Designing a minibinder against an ArsC family reductase

The target is an ArsC family reductase: MIILYGIPNCDTVKKARAWLTAQGVNYQFHDFKKQGVPPERLAVWTQAAGWDKLLNRQGTTWRKLDPATQAAVHDAATAQTLMRANPSVIKRPVVEWDTGITLGFDVAGWAARVRT

The starting binder is: SNEEKAALNVLEEDLKSNLSEEQKARLRRFIERLRRLEERGEFGEEAVAMIWSYMVEADESDEGKSAVYARMIEEVEEALAQ

Predicted structure:
Amino acid sequence: MIILYGIPNCDTVKKARAWLTAQGVNYQFHDFKKQGVPPERLAVWTQAAGWDKLLNRQGTTWRKLDPATQAAVHDAATAQTLMRANPSVIKRPVVEWDTGITLGFDVAGWAARVRT
Amino acid sequence: SNEEKAALNVLEEDLKSNLSEEQKARLRRFIERLRRLEERGEFGEEAVAMIWSYMVEADESDEGKSAVYARMIEEVEEALAQ
């Protein structure tokens, strides 16, 4: 089972979903806004990829946070707290494949996975 | 292919975004050219992969969709000319 986590109105998530559909790939969509950020999954993603890679510091949500809030994020625990409260700071989509996870939409990498 | 058709459909949705009328006209002409190539089987795997990658970059770039799409058009047309 492939599970794609994100926010449905996110342009990158919309594009990733369109791409999977075009490949004929079946997947389940998890909407962070309606269903929340599952704490147990977030912990697994953080351990697998690292909190610094999971936290999207390049996005506008992160950049709009005040400096004190940004400075408070310095380890896995503080990052997960921010991500549960602010799903938009999570690098999206997060995809759980049959084996492993990916962060973001990497067309070449995804093509290798689905065409194997 | 479905991947080529999906890429062009996504680009058409982006015509609704915050682009100038000049930029929309340029993007529209690009999409029309590529649809003709797709119908003739002349689109190509390299070009479609480039387009998907640029569309993702456009969502993430601070320089904005306009600049990224201008580069996309130039680079893809250069690749197709070869």

Every structure and every change in binding described here comes from prediction, not from measurement.

The first step changes the binder's M to Y at position 55 and Y to R at position 69, and it ranks far worse than the start. M55, in helix 3, lies against target K15 and forms a backbone hydrogen bond to it, while Y69, in helix 4, only grazes that lysine. The variant cannot be placed reliably on the target, and the start remains the running best.

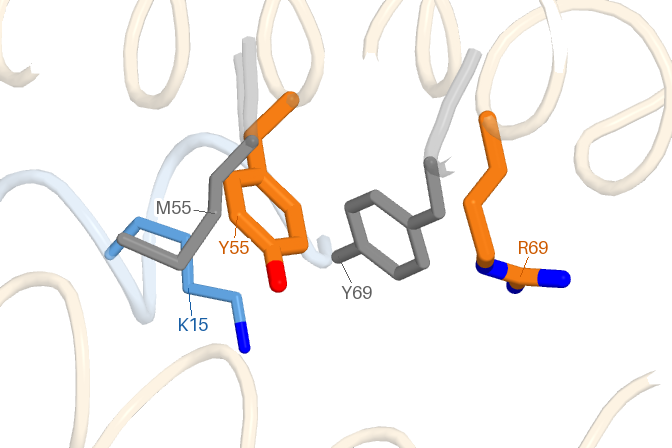
M to Y at 55 and Y to R at 69 beside target K15, with old side chains gray, new ones orange and target residues blue. The close-ups each come from a single predicted structure, whose polar contacts are dashed; some don't hold up in repeat predictions, and the text doesn't count them.

Next come E to V at position 3 and V to A at position 48, with a large positive predicted effect. In helix 1, E3 hydrogen bonds to target W19 and Q23, whereas V3 rests against target A22 and Q23. A small nonpolar group may suit that patch, though neither substitution is tested alone. Position 48, in helix 3, has no lasting contact either way, and M55 loses its backbone hydrogen bond. Both substitutions carry forward.

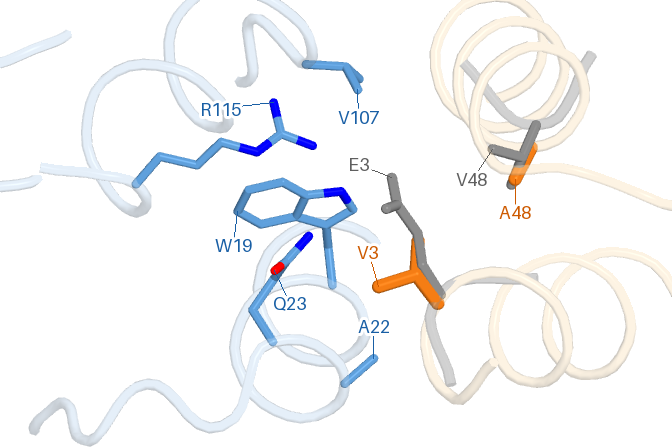
E to V at 3 and V to A at 48, with target W19, A22, Q23, V107 and R115.

With V to W at position 10 and V to Y at position 56, the design ranks worse and is dropped. Position 10, in helix 1, extends its reach from target K15 to K14 and A18, and position 56, in helix 3, adds target T12 to F105. However, binder D59 loses a hydrogen bond to target T12 and its packing against K15, so the larger rings may disturb it.

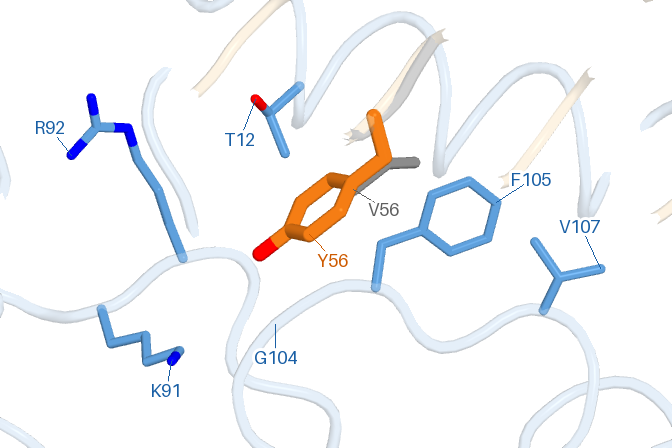
V to Y at 56, with target T12 and F105.

Substituting R to E at position 28 and S to N at position 53 is inferior by the score. Position 28, in helix 2, stays off the interface, and position 53, in helix 3, still just brushes target V107. Binder E45 gains a salt bridge to target R115 and M55 regains its backbone hydrogen bond, so the contacts do not explain the decline.

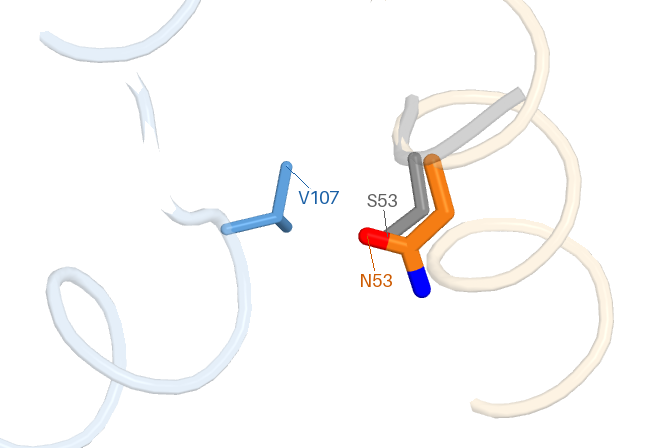
S to N at 53, beside target V107.

The predicted effect of V to E at position 10 and W to D at position 52 is strongly negative. W52, in helix 3, spans target K15, A18, W19, F105 and V107, and V10 also touches that K15. No dependable complex emerges, plausibly because a short, charged aspartate cannot cover this largely nonpolar surface.

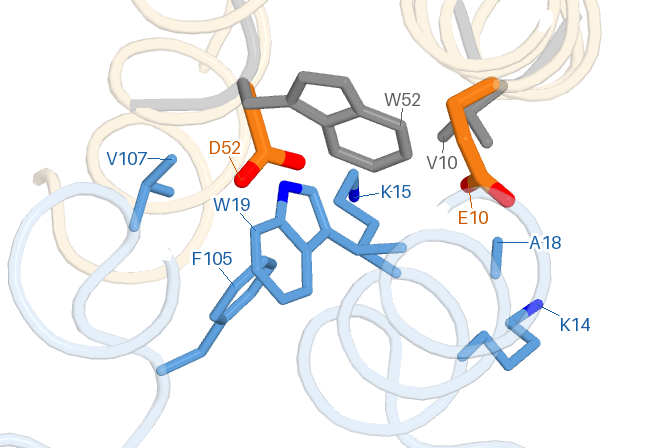
W to D at 52 and V to E at 10, overlaid on the earlier pose, with target K15, W19 and F105.

Changing M to R at position 55 and D to N at position 59 also ranks far worse. D59, in helix 3, forms a salt bridge with target K15 and hydrogen bonds to the side chain and backbone of target T12. The variant's placement is uncertain. Removing the negative charge while adding a positive one near the lysine is a likely cause.

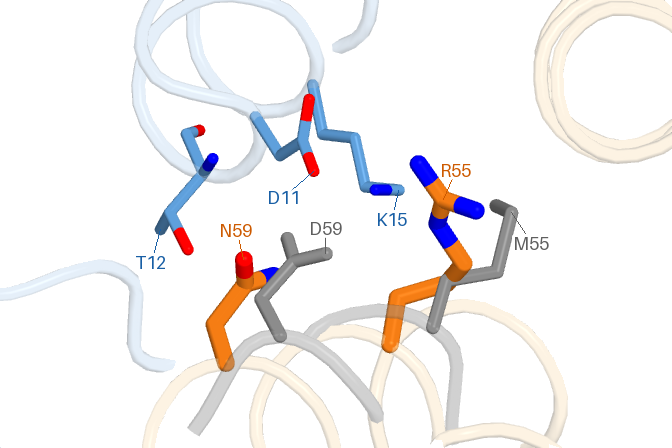
D to N at 59 and M to R at 55, overlaid on the earlier pose, with target D11, T12 and K15.

N to V at position 2 with M to E at position 55 is far inferior by the score. N2, in helix 1, originally touches target A22, and the variant has no reliable binding geometry. Glutamate could in principle pair with target K15, but methionine may be the better match for the lysine's hydrocarbon stem.

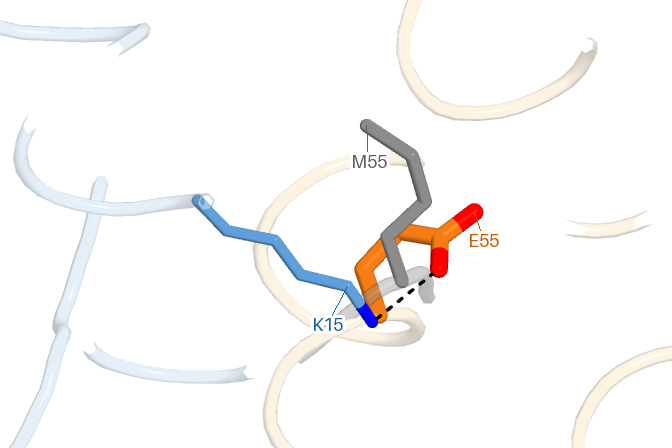
M to E at 55, beside target K15.

The next step, D to M at position 14 and V to D at position 56, ranks far worse. It removes the helix 1 salt bridge to target K15 and puts a charge where valine meets target F105. The complex becomes uncertain, perhaps because burying a carboxylate against an aromatic ring is costly.

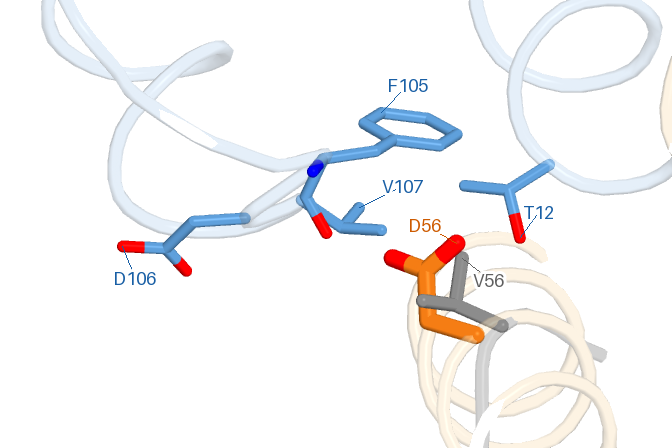
V to D at 56, overlaid on the earlier pose, with target T12, F105, D106 and V107.

For D to E at position 14 and V to N at position 56, the predicted effect is negative. E14 keeps the salt bridge to target K15, and N56 still touches target F105 while adding a hydrogen bond to its backbone. That bond may not repay the cost of stripping water from the amide. The second step's design is still the running best.

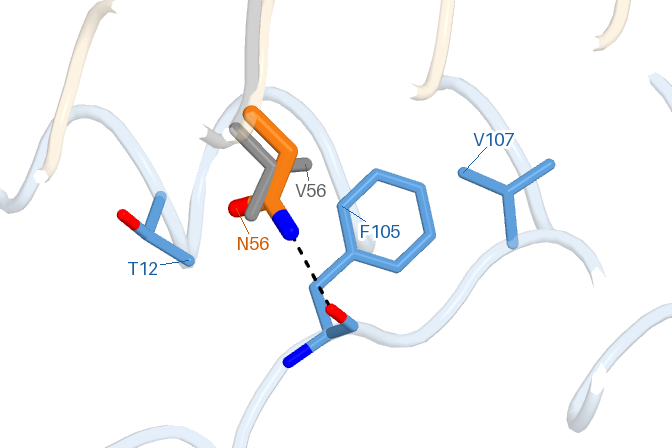
V to N at 56, with target T12, F105 and V107.

A to L at position 49 together with E to R at position 78 ranks better, and both are kept. In helix 3, A49 scarcely reaches target V107, but L49 settles against V107 and A108. Position 78, in helix 4, makes no stable contact, which makes nonpolar packing the likelier explanation. The gain comes even though binder D14 and K65 lose their salt bridges to target K15 and D11, respectively. K65 also moves away from the like charge of target K15.

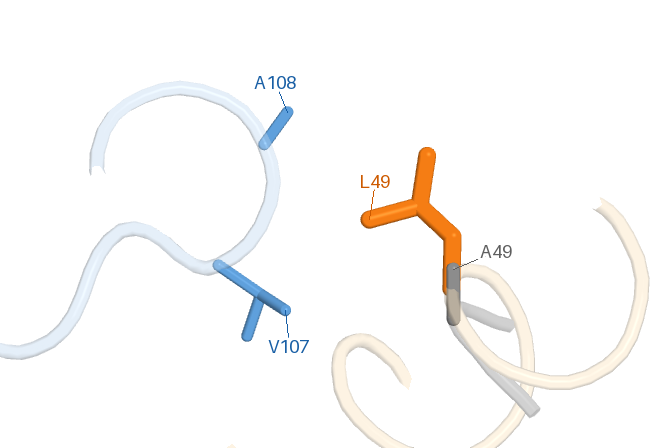
A to L at 49, with target V107 and A108.

Adding S to T at position 53 and A to V at position 79 is superior by the score and gives a new running best. T53 only skims target V107, as serine does, and position 79, in helix 4, stays off the interface. Binder W52 loses contact with target A18. Nothing in these contacts accounts for the gain.

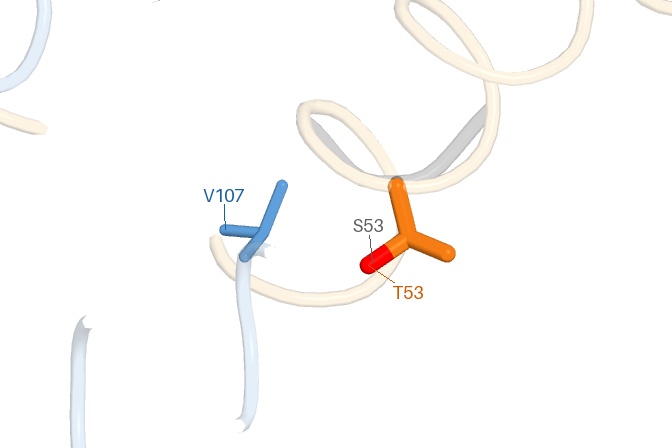
S to T at 53, beside target V107.

D to T at position 59 and E to D at position 60 have a large negative predicted effect. T59 still touches target D11 and T12, but loses the hydrogen bonds to T12 and offers target K15 a hydrogen bond in place of a salt bridge. E60, in helix 3, pairs with target K91, while the shorter D60 merely grazes target T12. Contacts recovered by binder D14, W52 and M55 apparently cannot compensate.

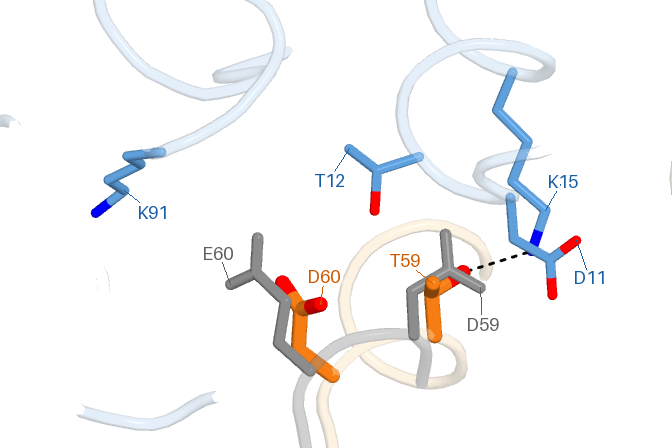
D to T at 59 and E to D at 60, with target D11, T12, K15 and K91.

With L to W at position 49 and V to Y at position 56, the design ranks far worse. W49 adds contact with target A111, and Y56 with target T12. As with the earlier tyrosine here, binder E60 gains a hydrogen bond to target T12 while D59 loses one. The repetition suggests that bulk at 56 upsets its polar neighbors.

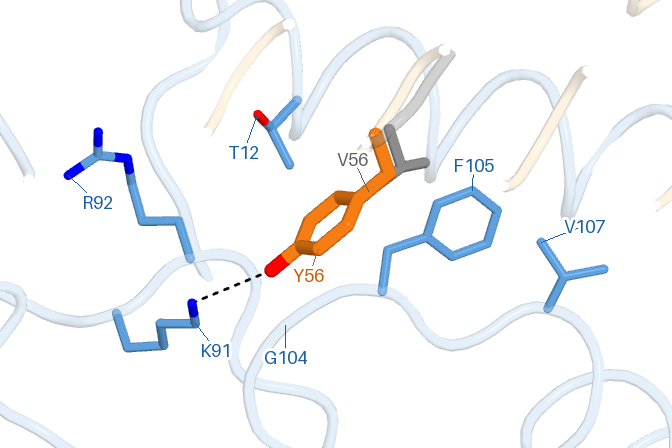
V to Y at 56, with target T12, K91 and F105.

N to Y at position 2 and M to Y at position 55 are far inferior by the score. The original residues lie against target A22 and K15, respectively, and the variant finds no trustworthy placement. Tyrosine at 55 has now given this result with different partners, which points toward a need for the slender, flexible methionine.

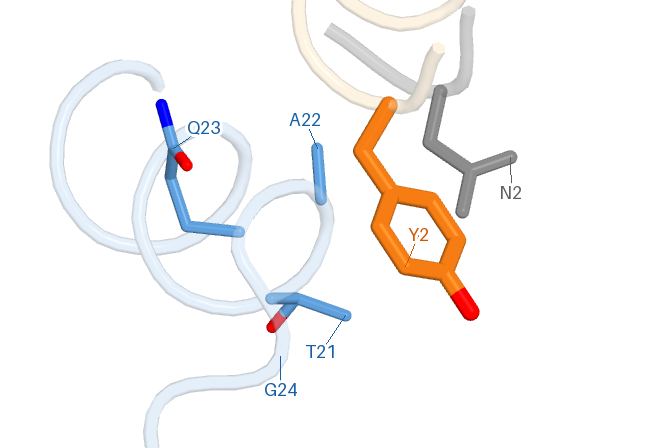
N to Y at 2, overlaid on the earlier pose, with target T21, A22 and Q23.

Substituting L to R at position 49 and T to S at position 53 ranks worse. R49 gives up the packing against target V107 and A108 and sits near target R115, where repulsion is likely. Position 53 keeps its faint contact with target V107.

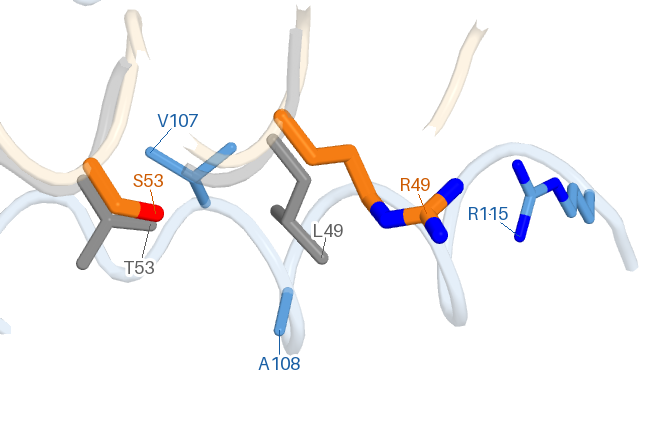
L to R at 49 and T to S at 53, with target V107, A108 and R115.

The predicted effect of L to E at position 49 and V to D at position 56 is strongly negative. Carboxylates replace the side chains covering target F105, V107 and A108, and no convincing complex results. This fits a patch that prefers nonpolar partners.

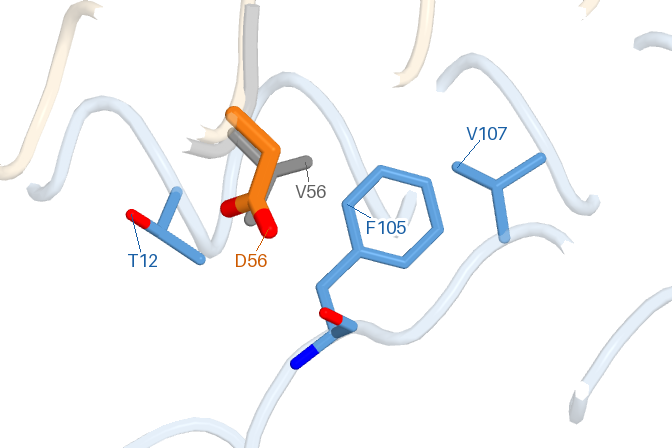
V to D at 56, with target T12, F105 and V107.

N to Y at position 2 with T to S at position 53 is inferior by the score. Y2 touches target A22 just as asparagine does, S53 stays at the fringe of target V107, and binder W52 regains target A18. The contacts leave this result unexplained.

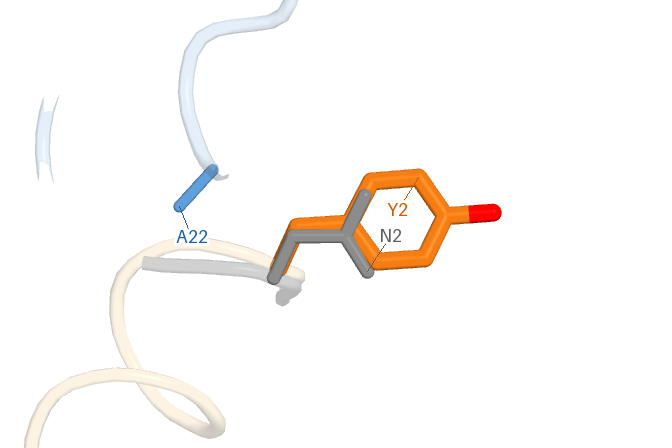
N to Y at 2, beside target A22.

Changing V to W at position 56 and E to Y at position 60 ranks far worse. W56 spreads over target T12, P93, G104 and F105 and hydrogen bonds to the F105 backbone. Y60 trades the salt bridge with target K91 for hydrogen bonds to target T12 and the R92 backbone. Meanwhile, binder D59 loses its packing against target D11 and its bond to the T12 backbone, and binder L49 leaves target A108. The new contacts seem to displace more useful ones.

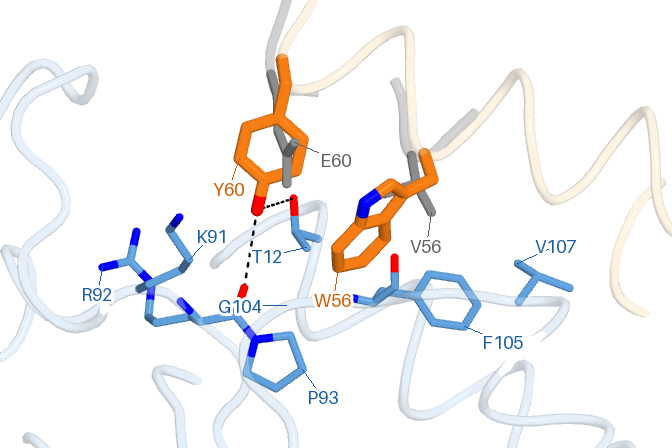
V to W at 56 and E to Y at 60, with target T12, K91, R92, P93 and F105.

A to W at position 6 and E to Q at position 60 have a large negative predicted effect. In helix 1, A6 hardly reaches target A22, whereas W6 covers target A18, T21 and A22, and binder V3 loses its contact with A22. Neutral Q60 forfeits the salt bridge to target K91. Either loss could contribute.

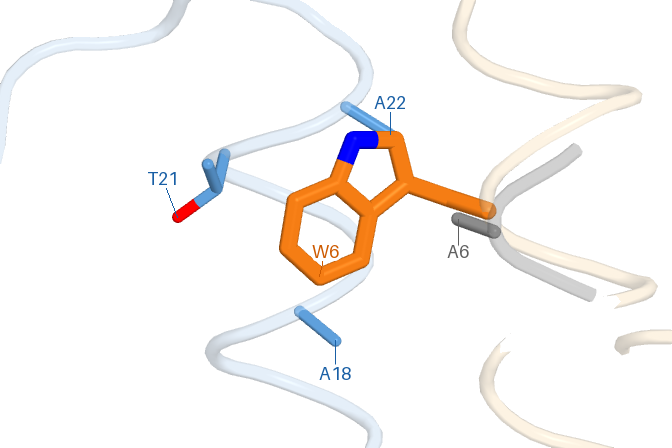
A to W at 6, with target A18, T21 and A22.

The overall best comes from the eleventh step and ranks far better than the start, with a confidently predicted interface. It carries E to V at 3, V to A at 48, A to L at 49, S to T at 53, E to R at 78 and A to V at 79.

Its sequence is: SNVEKAALNVLEEDLKSNLSEEQKARLRRFIERLRRLEERGEFGEEAALMIWTYMVEADESDEGKSAVYARMIEEVERVLAQ

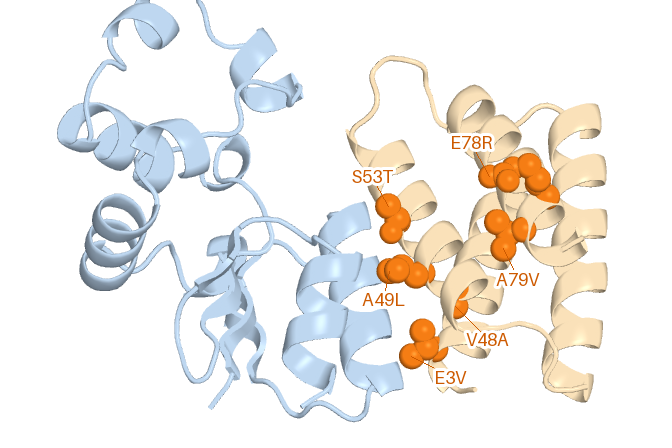
The whole final complex, with the target pale blue, the binder pale orange and side chains that differ from the start as orange spheres.

For this target, the predictions favor an interface carried by binder helix 3. Its nonpolar part has leucine at 49 against target V107 and A108, tryptophan at 52 across target K15, W19, F105 and V107, methionine at 55 along target K15, and a compact valine at 56 against target F105. Acidic residues follow: aspartate at 59 for target T12 and K15, glutamate at 60 for target K91, and an unvaried loop aspartate at 62 for target R63. On helix 1, modest side chains are favored, with N2 and V3 around target A22 and V10 on target K15.

The predictions disfavor charges at 49, 52, 55 and 56, large rings at 55 and 56, and replacing the acidic pair at 59 and 60. Since the substitutions come in pairs, each preference is an inference, but together they favor close nonpolar packing that leaves the contacts of binder D59 and E60 intact.